# Nanobody design against a BrxA/BrxB family bacilliredoxin

The site on this bacterial BrxA/BrxB family bacilliredoxin is chemically mixed. It combines a methionine-rich amino terminus, a stretch of small residues including two cysteines, and helices bearing both positive and negative charges. A binder has to cover nonpolar surface while compensating any polar groups it shields from water.

Target sequence: MYPEEMTKPMRLELVESGVTELVTAADVARELDNAKGTAVVLINSVCGCAAGAARPGYLMAKEALEAQPDRWLTAFAGVHKEAVDAVRARVPAPPSSPCIVLFKDGKPVTMMHRSDIEVRNAQGVAGVLEAMFREFCRVEAKS

Starting nanobody (VHH) sequence: EVQLVESGGGLVQAGGSLRLSCVASGIDIRHHEMAWYRQPPGNERDWVATIDPYGTLYADSVKGRFTVSRDNAKNTLYLQMNSLEPEDTATYYCWDFDTEIWGQGTLVTVSS

Here is the predicted structure of the unmutated complex.
Amino acid sequence: MYPEEMTKPMRLELVESGVTELVTAADVARELDNAKGTAVVLINSVCGCAAGAARPGYLMAKEALEAQPDRWLTAFAGVHKEAVDAVRARVPAPPSSPCIVLFKDGKPVTMMHRSDIEVRNAQGVAGVLEAMFREFCRVEAKS
Amino acid sequence: EVQLVESGGGLVQAGGSLRLSCVASGIDIRHHEMAWYRQPPGNERDWVATIDPYGTLYADSVKGRFTVSRDNAKNTLYLQMNSLEPEDTATYYCWDFDTEIWGQGTLVTVSS
Repeated sequence: MYPEEMTKPMRLELVESGVTELVTAADVARELDNAKGTAVVLINSVCGCAAGAARPGYLMAKEALEAQPDRWLTAFAGVHKEAVDAVRARVPAPPSSPCIVLFKDGKPVTMMHRSDIEVRNAQGVAGVLEAMFREFCRVEAKS
Repeated sequence: EVQLVESGGGLVQAGGSLRLSCVASGIDIRHHEMAWYRQPPGNERDWVATIDPYGTLYADSVKGRFTVSRDNAKNTLYLQMNSLEPEDTATYYCWDFDTEIWGQGTLVTVSS
């Protein structure tokens, strides 16, 4: 487990931008089970590709893309083990961090594995997310 | 079966150096997020350093003195510890975030 203080800036980077942090298995069940609509989950990490690509690309997508999931979620690998394990139990793929998984109506429909993230910069990650959201999510109405 | 085996610990005088090794078997660690932790006598296990394919991170208490590295051909993680202080006395463990496996630990004692 990483110290809370060491990971705090990495966690706040997302939380301060309106991403909901999953801490417990109950949090994961509440957000993903029996949920209508779409939810995207970033498994956050201390990894360099999380810092350089996954987190900034996630936020770039959240701030700019027209097609959006209904909920933006995160859990931190190496800090929030209960929540991370619960997310991973719902994804039929080997453990990966960082990773980004899109859920529709409580089921995983597509993901970016670490190997998909590590070959891209932030803009590249946001581009992959754009394709995912156009396929499975509704276009956000402007107010 | 996945195993991590640490070695290289021992008794050293303050100001001295040691290199710890962590040999992995049953997995290829080339692309893994790997870390060193240490447990001082009577205390909790503290994070020391992390390595992944993109770089390294260090706890403030060891920055500039310790270097984590990896030899992919030997499937081995290293911790080079320089300018050792009595406060560095601990059992040192390697950890693999991908498989969530600990090694058995190697004891480092730094005498003043």

All structures and binding effects described here are computed, with none measured experimentally. Numbering is sequential along each chain and follows no antibody scheme. Each mutant is made from, and compared with, the best design so far, called the parent.

## 1. E100D

The mutation shortens the binder's Glu100, in CDR3, by one methylene while keeping its charge. The starting design has no reliable placement on the target, so the glutamate's contacts are unknown. Predicted binding is essentially unchanged, and Glu100 stays. Asp100 finds no consistent partner on the target.

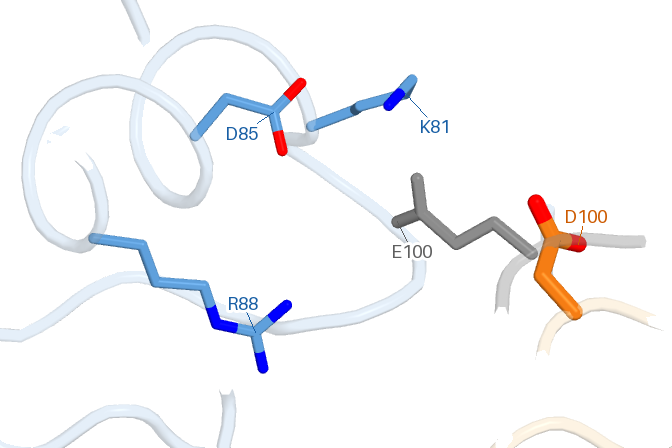
E100D beside target Lys81, Asp85 and Arg88, with the old side chain in gray, the new one in orange and target residues in blue. These views use one predicted model apiece and draw its polar contacts as dashes; only those that persist from model to model count as bonds in the text.

## 2. E33P and Y54F

This mutant puts proline at the binder's Glu33 in CDR1 and removes the hydroxyl from Tyr54 in CDR2, neither of which has defined contacts in the parent. The pair is predicted to weaken binding and is dropped. The complex remains uncertain, and the effects of the two mutations cannot be separated.

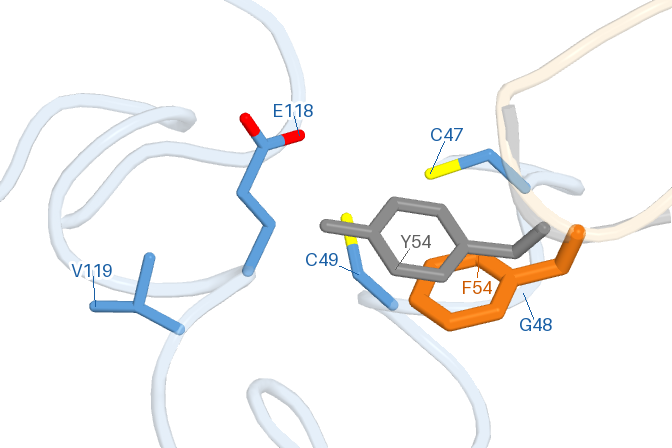
Y54F with target Cys47, Gly48, Cys49, Glu118 and Val119.

## 3. Y54S

The binder's Tyr54, still without assignable contacts, gives up its ring for a small serine. The prediction is about level with the parent, which keeps tyrosine. Since neither design docks reliably, the tie says little about what the ring could do in a formed interface.

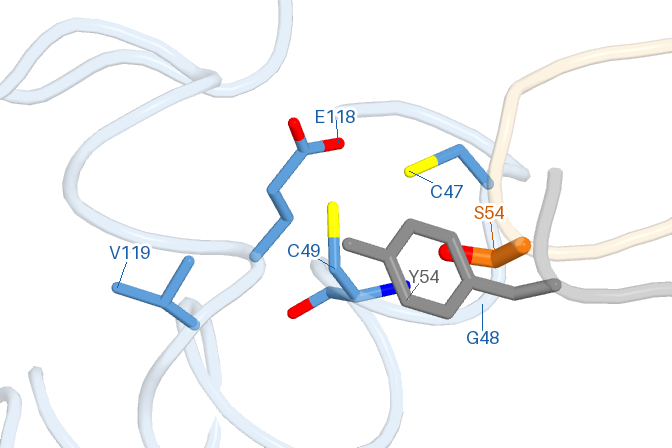
Y54S with target Cys47, Gly48, Cys49, Glu118 and Val119.

## 4. D52E

In CDR2, the binder's Asp52, whose partners are likewise undefined, is lengthened to glutamate. This is predicted to strengthen binding, and the mutant becomes the parent.

The nanobody now takes a defined position, with Glu52 lying against target Cys47 and hydrogen bonding to the backbone of Gly48. Both acids carry the same charge, so reach is the likely difference. Gly48 begins a helical segment, where backbone NH groups often lack partners and suit a carboxylate that can get close enough.

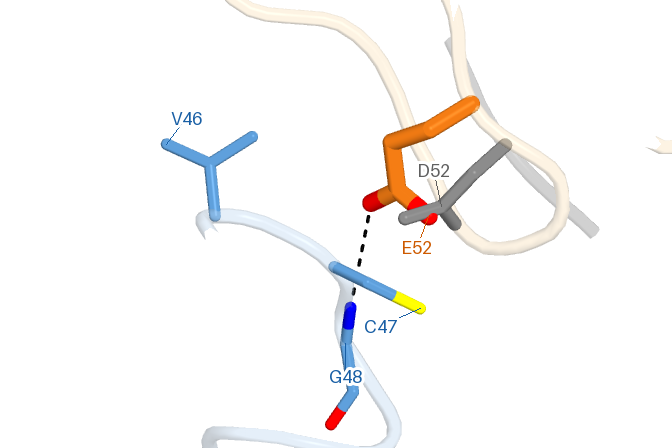
D52E with target Val46, Cys47 and Gly48.

## 5. E52K

Lysine reverses the charge of the binder's Glu52, which touches target Cys47 and bonds to the Gly48 backbone. Binding is predicted to weaken sharply, so glutamate stays. The mutant no longer settles in a credible position, probably because lysine's ammonium group cannot accept a hydrogen bond as the carboxylate does.

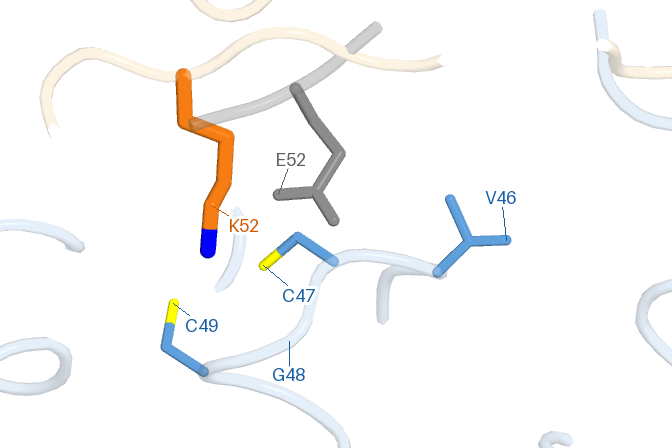
E52K with target Val46, Cys47, Gly48 and Cys49.

## 6. E52G

Glycine removes the binder side chain that meets target Cys47 and Gly48. The mutation is predicted to weaken binding greatly and is discarded. Docking becomes uncertain even with no positive charge introduced, which suggests that glutamate makes a contribution of its own. Glycine may also loosen CDR2.

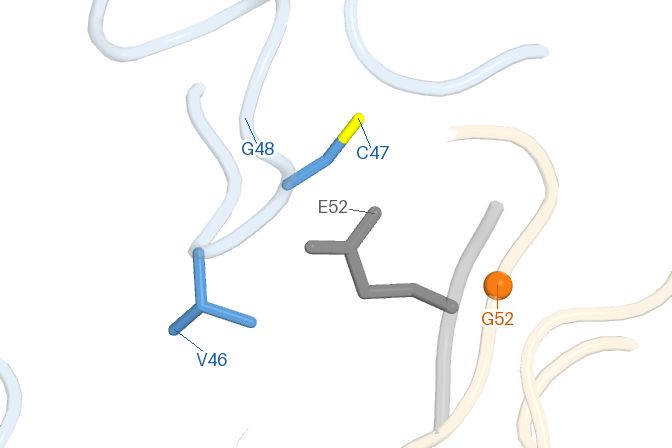
E52G with target Val46, Cys47 and Gly48.

## 7. L57W

The binder's Leu57, a CDR2 residue resting on target Val46, becomes tryptophan. The result is a large predicted strengthening of binding, and Trp57 joins Glu52 in the parent.

The indole keeps the Val46 contact and extends to target Met6 and Met10, whose flexible, nonpolar side chains can mould around a broad ring. Elsewhere, binder Glu33 comes against Val46, and binder Asp98 gains hydrogen bonds from its backbone to target Arg88 and to the backbone of target Ser97. Fuller coverage of the hydrophobic patch seems to seat the whole nanobody better.

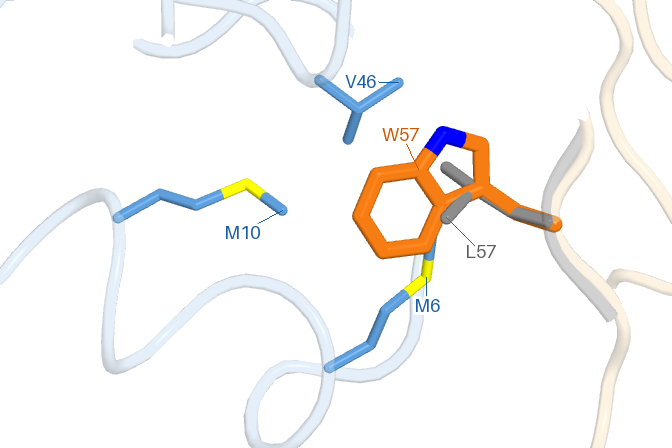
L57W with target Met6, Met10 and Val46.

## 8. D98Q

Glutamine replaces the binder's Asp98 in CDR3. The aspartate forms a salt bridge with target Arg114, alongside its hydrogen bonds to Arg88 and Ser97. Predicted binding weakens, and the parent keeps Asp98.

Gln98 only grazes target Arg88, Pro95 and Arg114. Binder Glu33 trades its contact with target Val46 for a hydrogen bond to Ser45, and binder Glu100 loses its packing against target Lys81. A longer, neutral amide cannot form the salt bridge and probably fits this polar cluster less well.

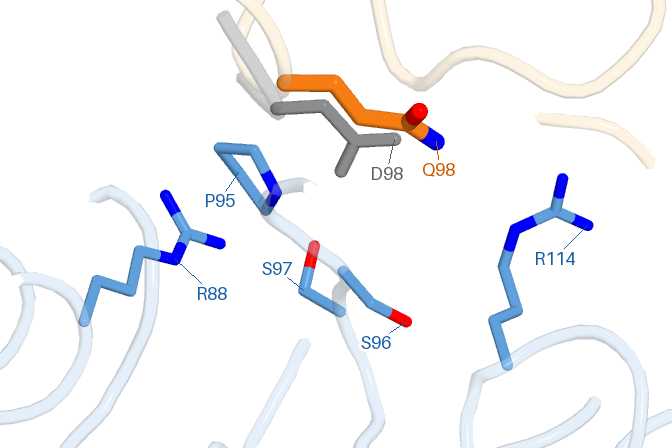
D98Q with target Arg88, Pro95, Ser96, Ser97 and Arg114.

## 9. E100N

The binder's Glu100 becomes asparagine. In the current parent it lies along target Lys81 and forms salt bridges with Lys81 and Arg88, close to the like-charged Asp85. The mutation is predicted to weaken binding severely and is not kept.

No dependable complex emerges. The salt bridges apparently outweigh any repulsion from Asp85. The earlier E100D tie is compatible with this, since it preserves the charge and comes from a parent with no defined interface.

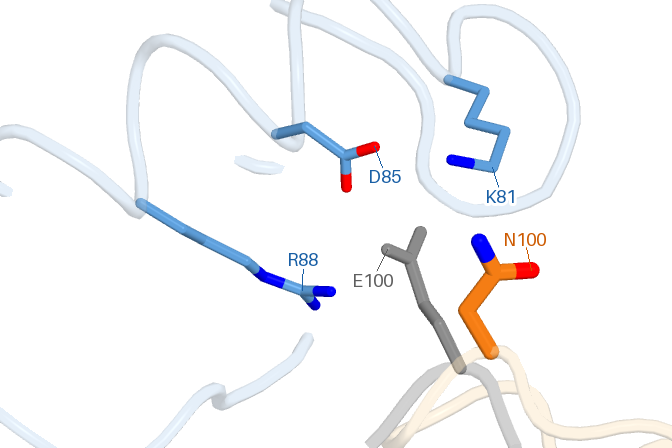
E100N with target Lys81, Asp85 and Arg88.

## 10. D28I and W57F

Isoleucine replaces the binder's Asp28, a CDR1 residue with no lasting target contact, and phenylalanine replaces Trp57, which covers target Met6, Met10 and Val46. Together they are predicted to weaken binding, and the parent stands.

Ile28 finds no regular partner, while Phe57 reaches Met6 and Val46 but misses Met10. Binder Tyr37 gains a hydrogen bond to the target's Met1 backbone, but binder Phe97 and Asp98 lose their backbone bonds to target Arg88, and Asp98 also loses its bond to Ser97. The smaller ring is a plausible cause, though this pair alone cannot establish it.

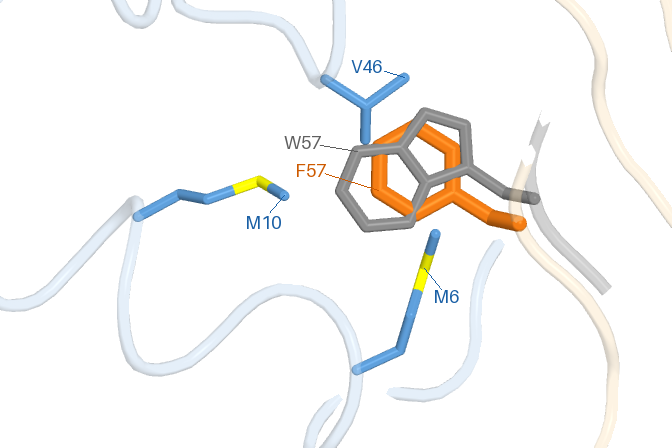
W57F from the double mutant, with target Met6, Met10 and Val46.

## 11. W57F

Here the binder's Trp57, in contact with target Met6, Met10 and Val46, changes to phenylalanine on its own. Binding is predicted to weaken, so tryptophan remains.

Phe57 touches the same target residues, and binder Tyr37 again bonds to the Met1 backbone. However, backbone hydrogen bonds disappear between binder His31 and target Arg114, and between binder Phe97 and Asp98 and target Arg88. W57F is therefore enough to cause a predicted loss. With leucine also trailing tryptophan, the indole's size probably helps position the other loops.

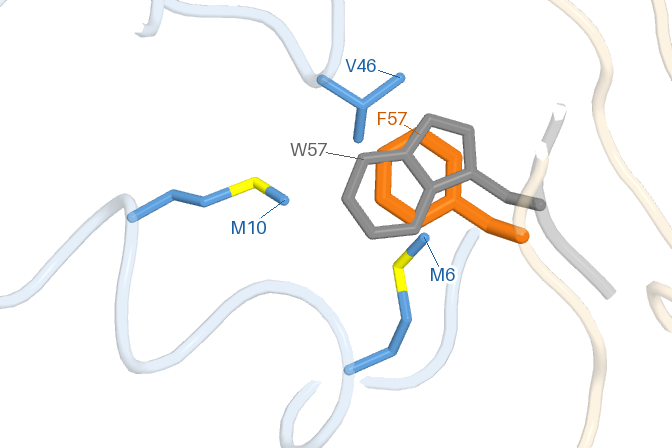
W57F alone, with target Met6, Met10 and Val46.

## 12. H31Q

The binder's His31 in CDR1, whose backbone hydrogen bonds to target Arg114, becomes glutamine. Much weaker binding is predicted, and histidine is retained.

Gln31 makes only glancing contact with target Arg114 and Glu118. Binder Glu33 leaves target Val46, and binder Asp98 loses its hydrogen bonds to Arg88 and Ser97. Glutamine has the same backbone atoms, so the effect is probably indirect: the histidine ring may hold CDR1 in a shape that supports these contacts.

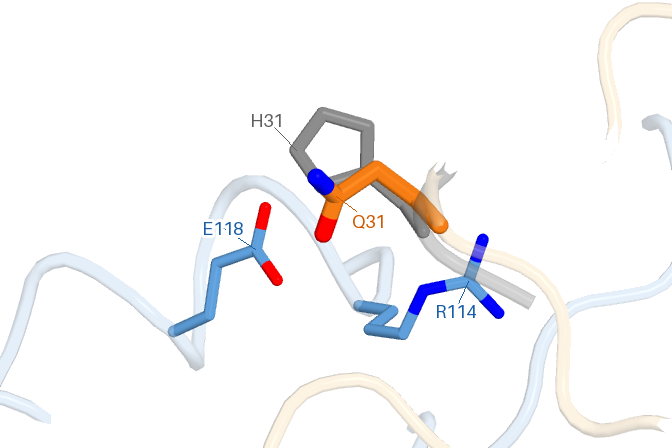
H31Q with target Arg114 and Glu118.

## 13. E52V and Y54P

Valine and proline replace the binder's Glu52 and Tyr54. The glutamate engages target Cys47 and Gly48, while the tyrosine lies across Cys47, Gly48 and Cys49. Predicted binding weakens steeply, and neither mutation is carried forward.

The nanobody's placement becomes unclear. Valine cannot supply glutamate's hydrogen bond, and proline removes the aromatic surface while constraining the loop. Either could contribute.

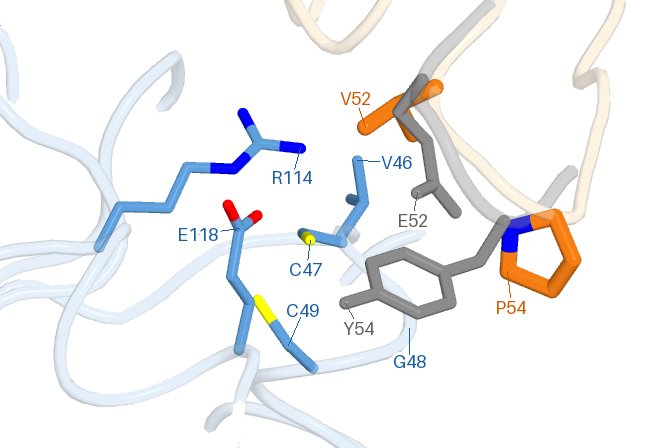
E52V and Y54P with target Val46, Cys47, Gly48, Cys49, Arg114 and Glu118.

## 14. Y54K and F97W

Lysine replaces the binder's Tyr54 over target Cys47 to Cys49, and tryptophan replaces Phe97 in CDR3. Phe97 sits against target Tyr2 and Gly78 and bonds through its backbone to Arg88. The combination is predicted to weaken binding greatly, leaving the parent in place.

The mutant has no trustworthy docked structure. Lysine may cover the cysteines poorly, or tryptophan may crowd Gly78, but neither effect is isolated.

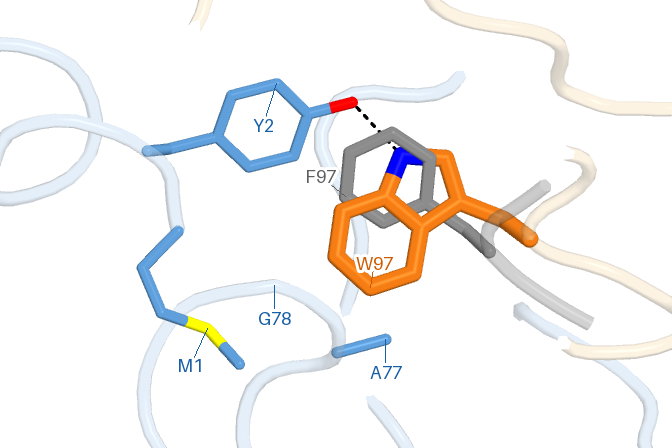
F97W with target Met1, Tyr2, Ala77 and Gly78.

## 15. E52G

Glycine again replaces the binder's Glu52, the partner of target Cys47 and Gly48, this time with Trp57 present. Binding is predicted to be far weaker, and Glu52 stays. The defined docking is lost as before, suggesting that better hydrophobic coverage at position 57 cannot make up for the missing glutamate.

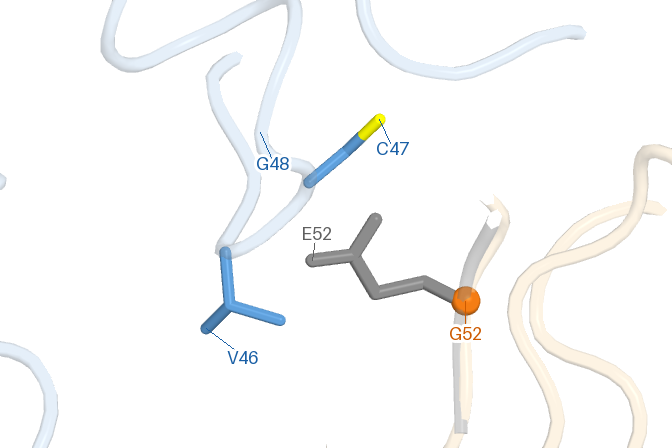
E52G laid onto the earlier design's pose, with target Val46, Cys47 and Gly48.

## 16. D28I and R30E

In CDR1, the binder's Asp28 becomes isoleucine and Arg30 becomes glutamate. Neither original residue touches the target consistently. The pair is predicted to strengthen binding, and both mutations enter the parent.

The new residues also lack stable target contacts. Packing against target Lys81 passes from binder Glu100 to Trp95, although Glu100 keeps its salt bridges. These contacts do not clearly explain the gain. Altered loop shape or a more negative net charge might contribute, and neither mutation can be credited alone.

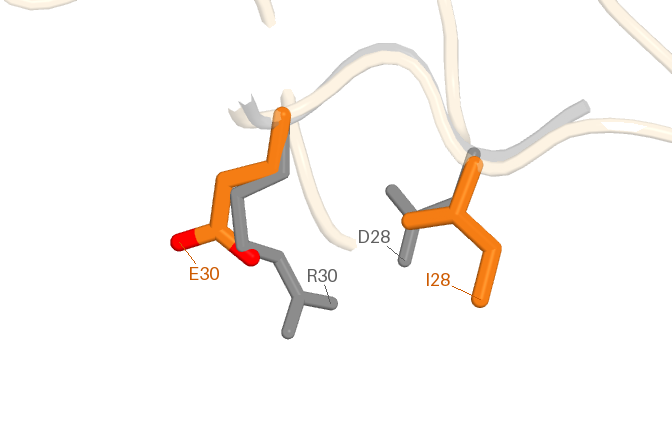
D28I and R30E, with no target residue close enough to be drawn.

## 17. E52F and Y54N

Phenylalanine replaces the binder's Glu52 at target Cys47 and Gly48, and asparagine replaces Tyr54 over Cys47 to Cys49. A large weakening of binding is predicted, and the mutant is set aside.

Its position on the target is unresolved. The result agrees with the other replacements of Glu52 and may reflect the lost hydrogen bond, though removing the tyrosine ring could also matter.

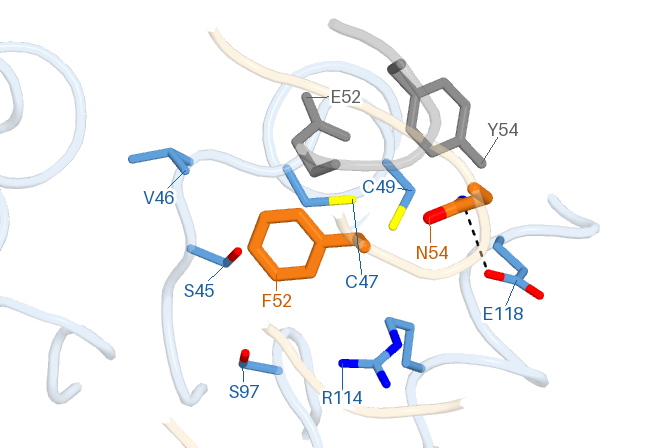
E52F and Y54N with target Ser45, Val46, Cys47, Cys49, Ser97, Arg114 and Glu118.

## The best design and what the target favors

The best design carries D28I, R30E, D52E and L57W. It has a confidently modelled interface and is predicted to bind far more strongly than the starting nanobody.

Final sequence: EVQLVESGGGLVQAGGSLRLSCVASGIIIEHHEMAWYRQPPGNERDWVATIEPYGTWYADSVKGRFTVSRDNAKNTLYLQMNSLEPEDTATYYCWDFDTEIWGQGTLVTVSS

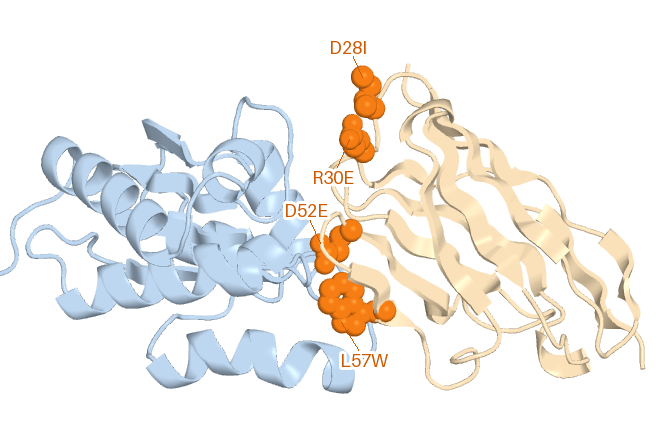
The whole final complex, with the target in pale blue, the binder in pale orange and the side chains that differ from the start as orange spheres.

In CDR2, the predictions favor glutamate at binder position 52, reaching the target's Gly48 backbone, and tryptophan at 57, covering target Met6 and Val46. Tyr54 lies over the cysteine segment, although its own contribution to the formed interface is never isolated. Around the target's amino terminus, binder Tyr37 meets Met1, Trp47 covers Tyr2, Pro3 and Met6, and Glu33, Thr50 and Phe97 converge on Tyr2. These are modelled contacts whose side chain preferences remain untested by single mutations.

At the target's basic residues, the predictions favor acids in CDR3: Asp98 for Arg114, and Glu100 for Lys81 and Arg88. In CDR1 they favor histidine at 31, possibly for loop shape, and the Ile28 and Glu30 pair, for reasons that remain unclear. The changes to avoid, by these predictions, are shortening, removing or reversing the acid at 52, shrinking the ring at 57, replacing either of those CDR3 acids with a neutral amide, and assuming that His31 is replaceable because it bonds through its backbone.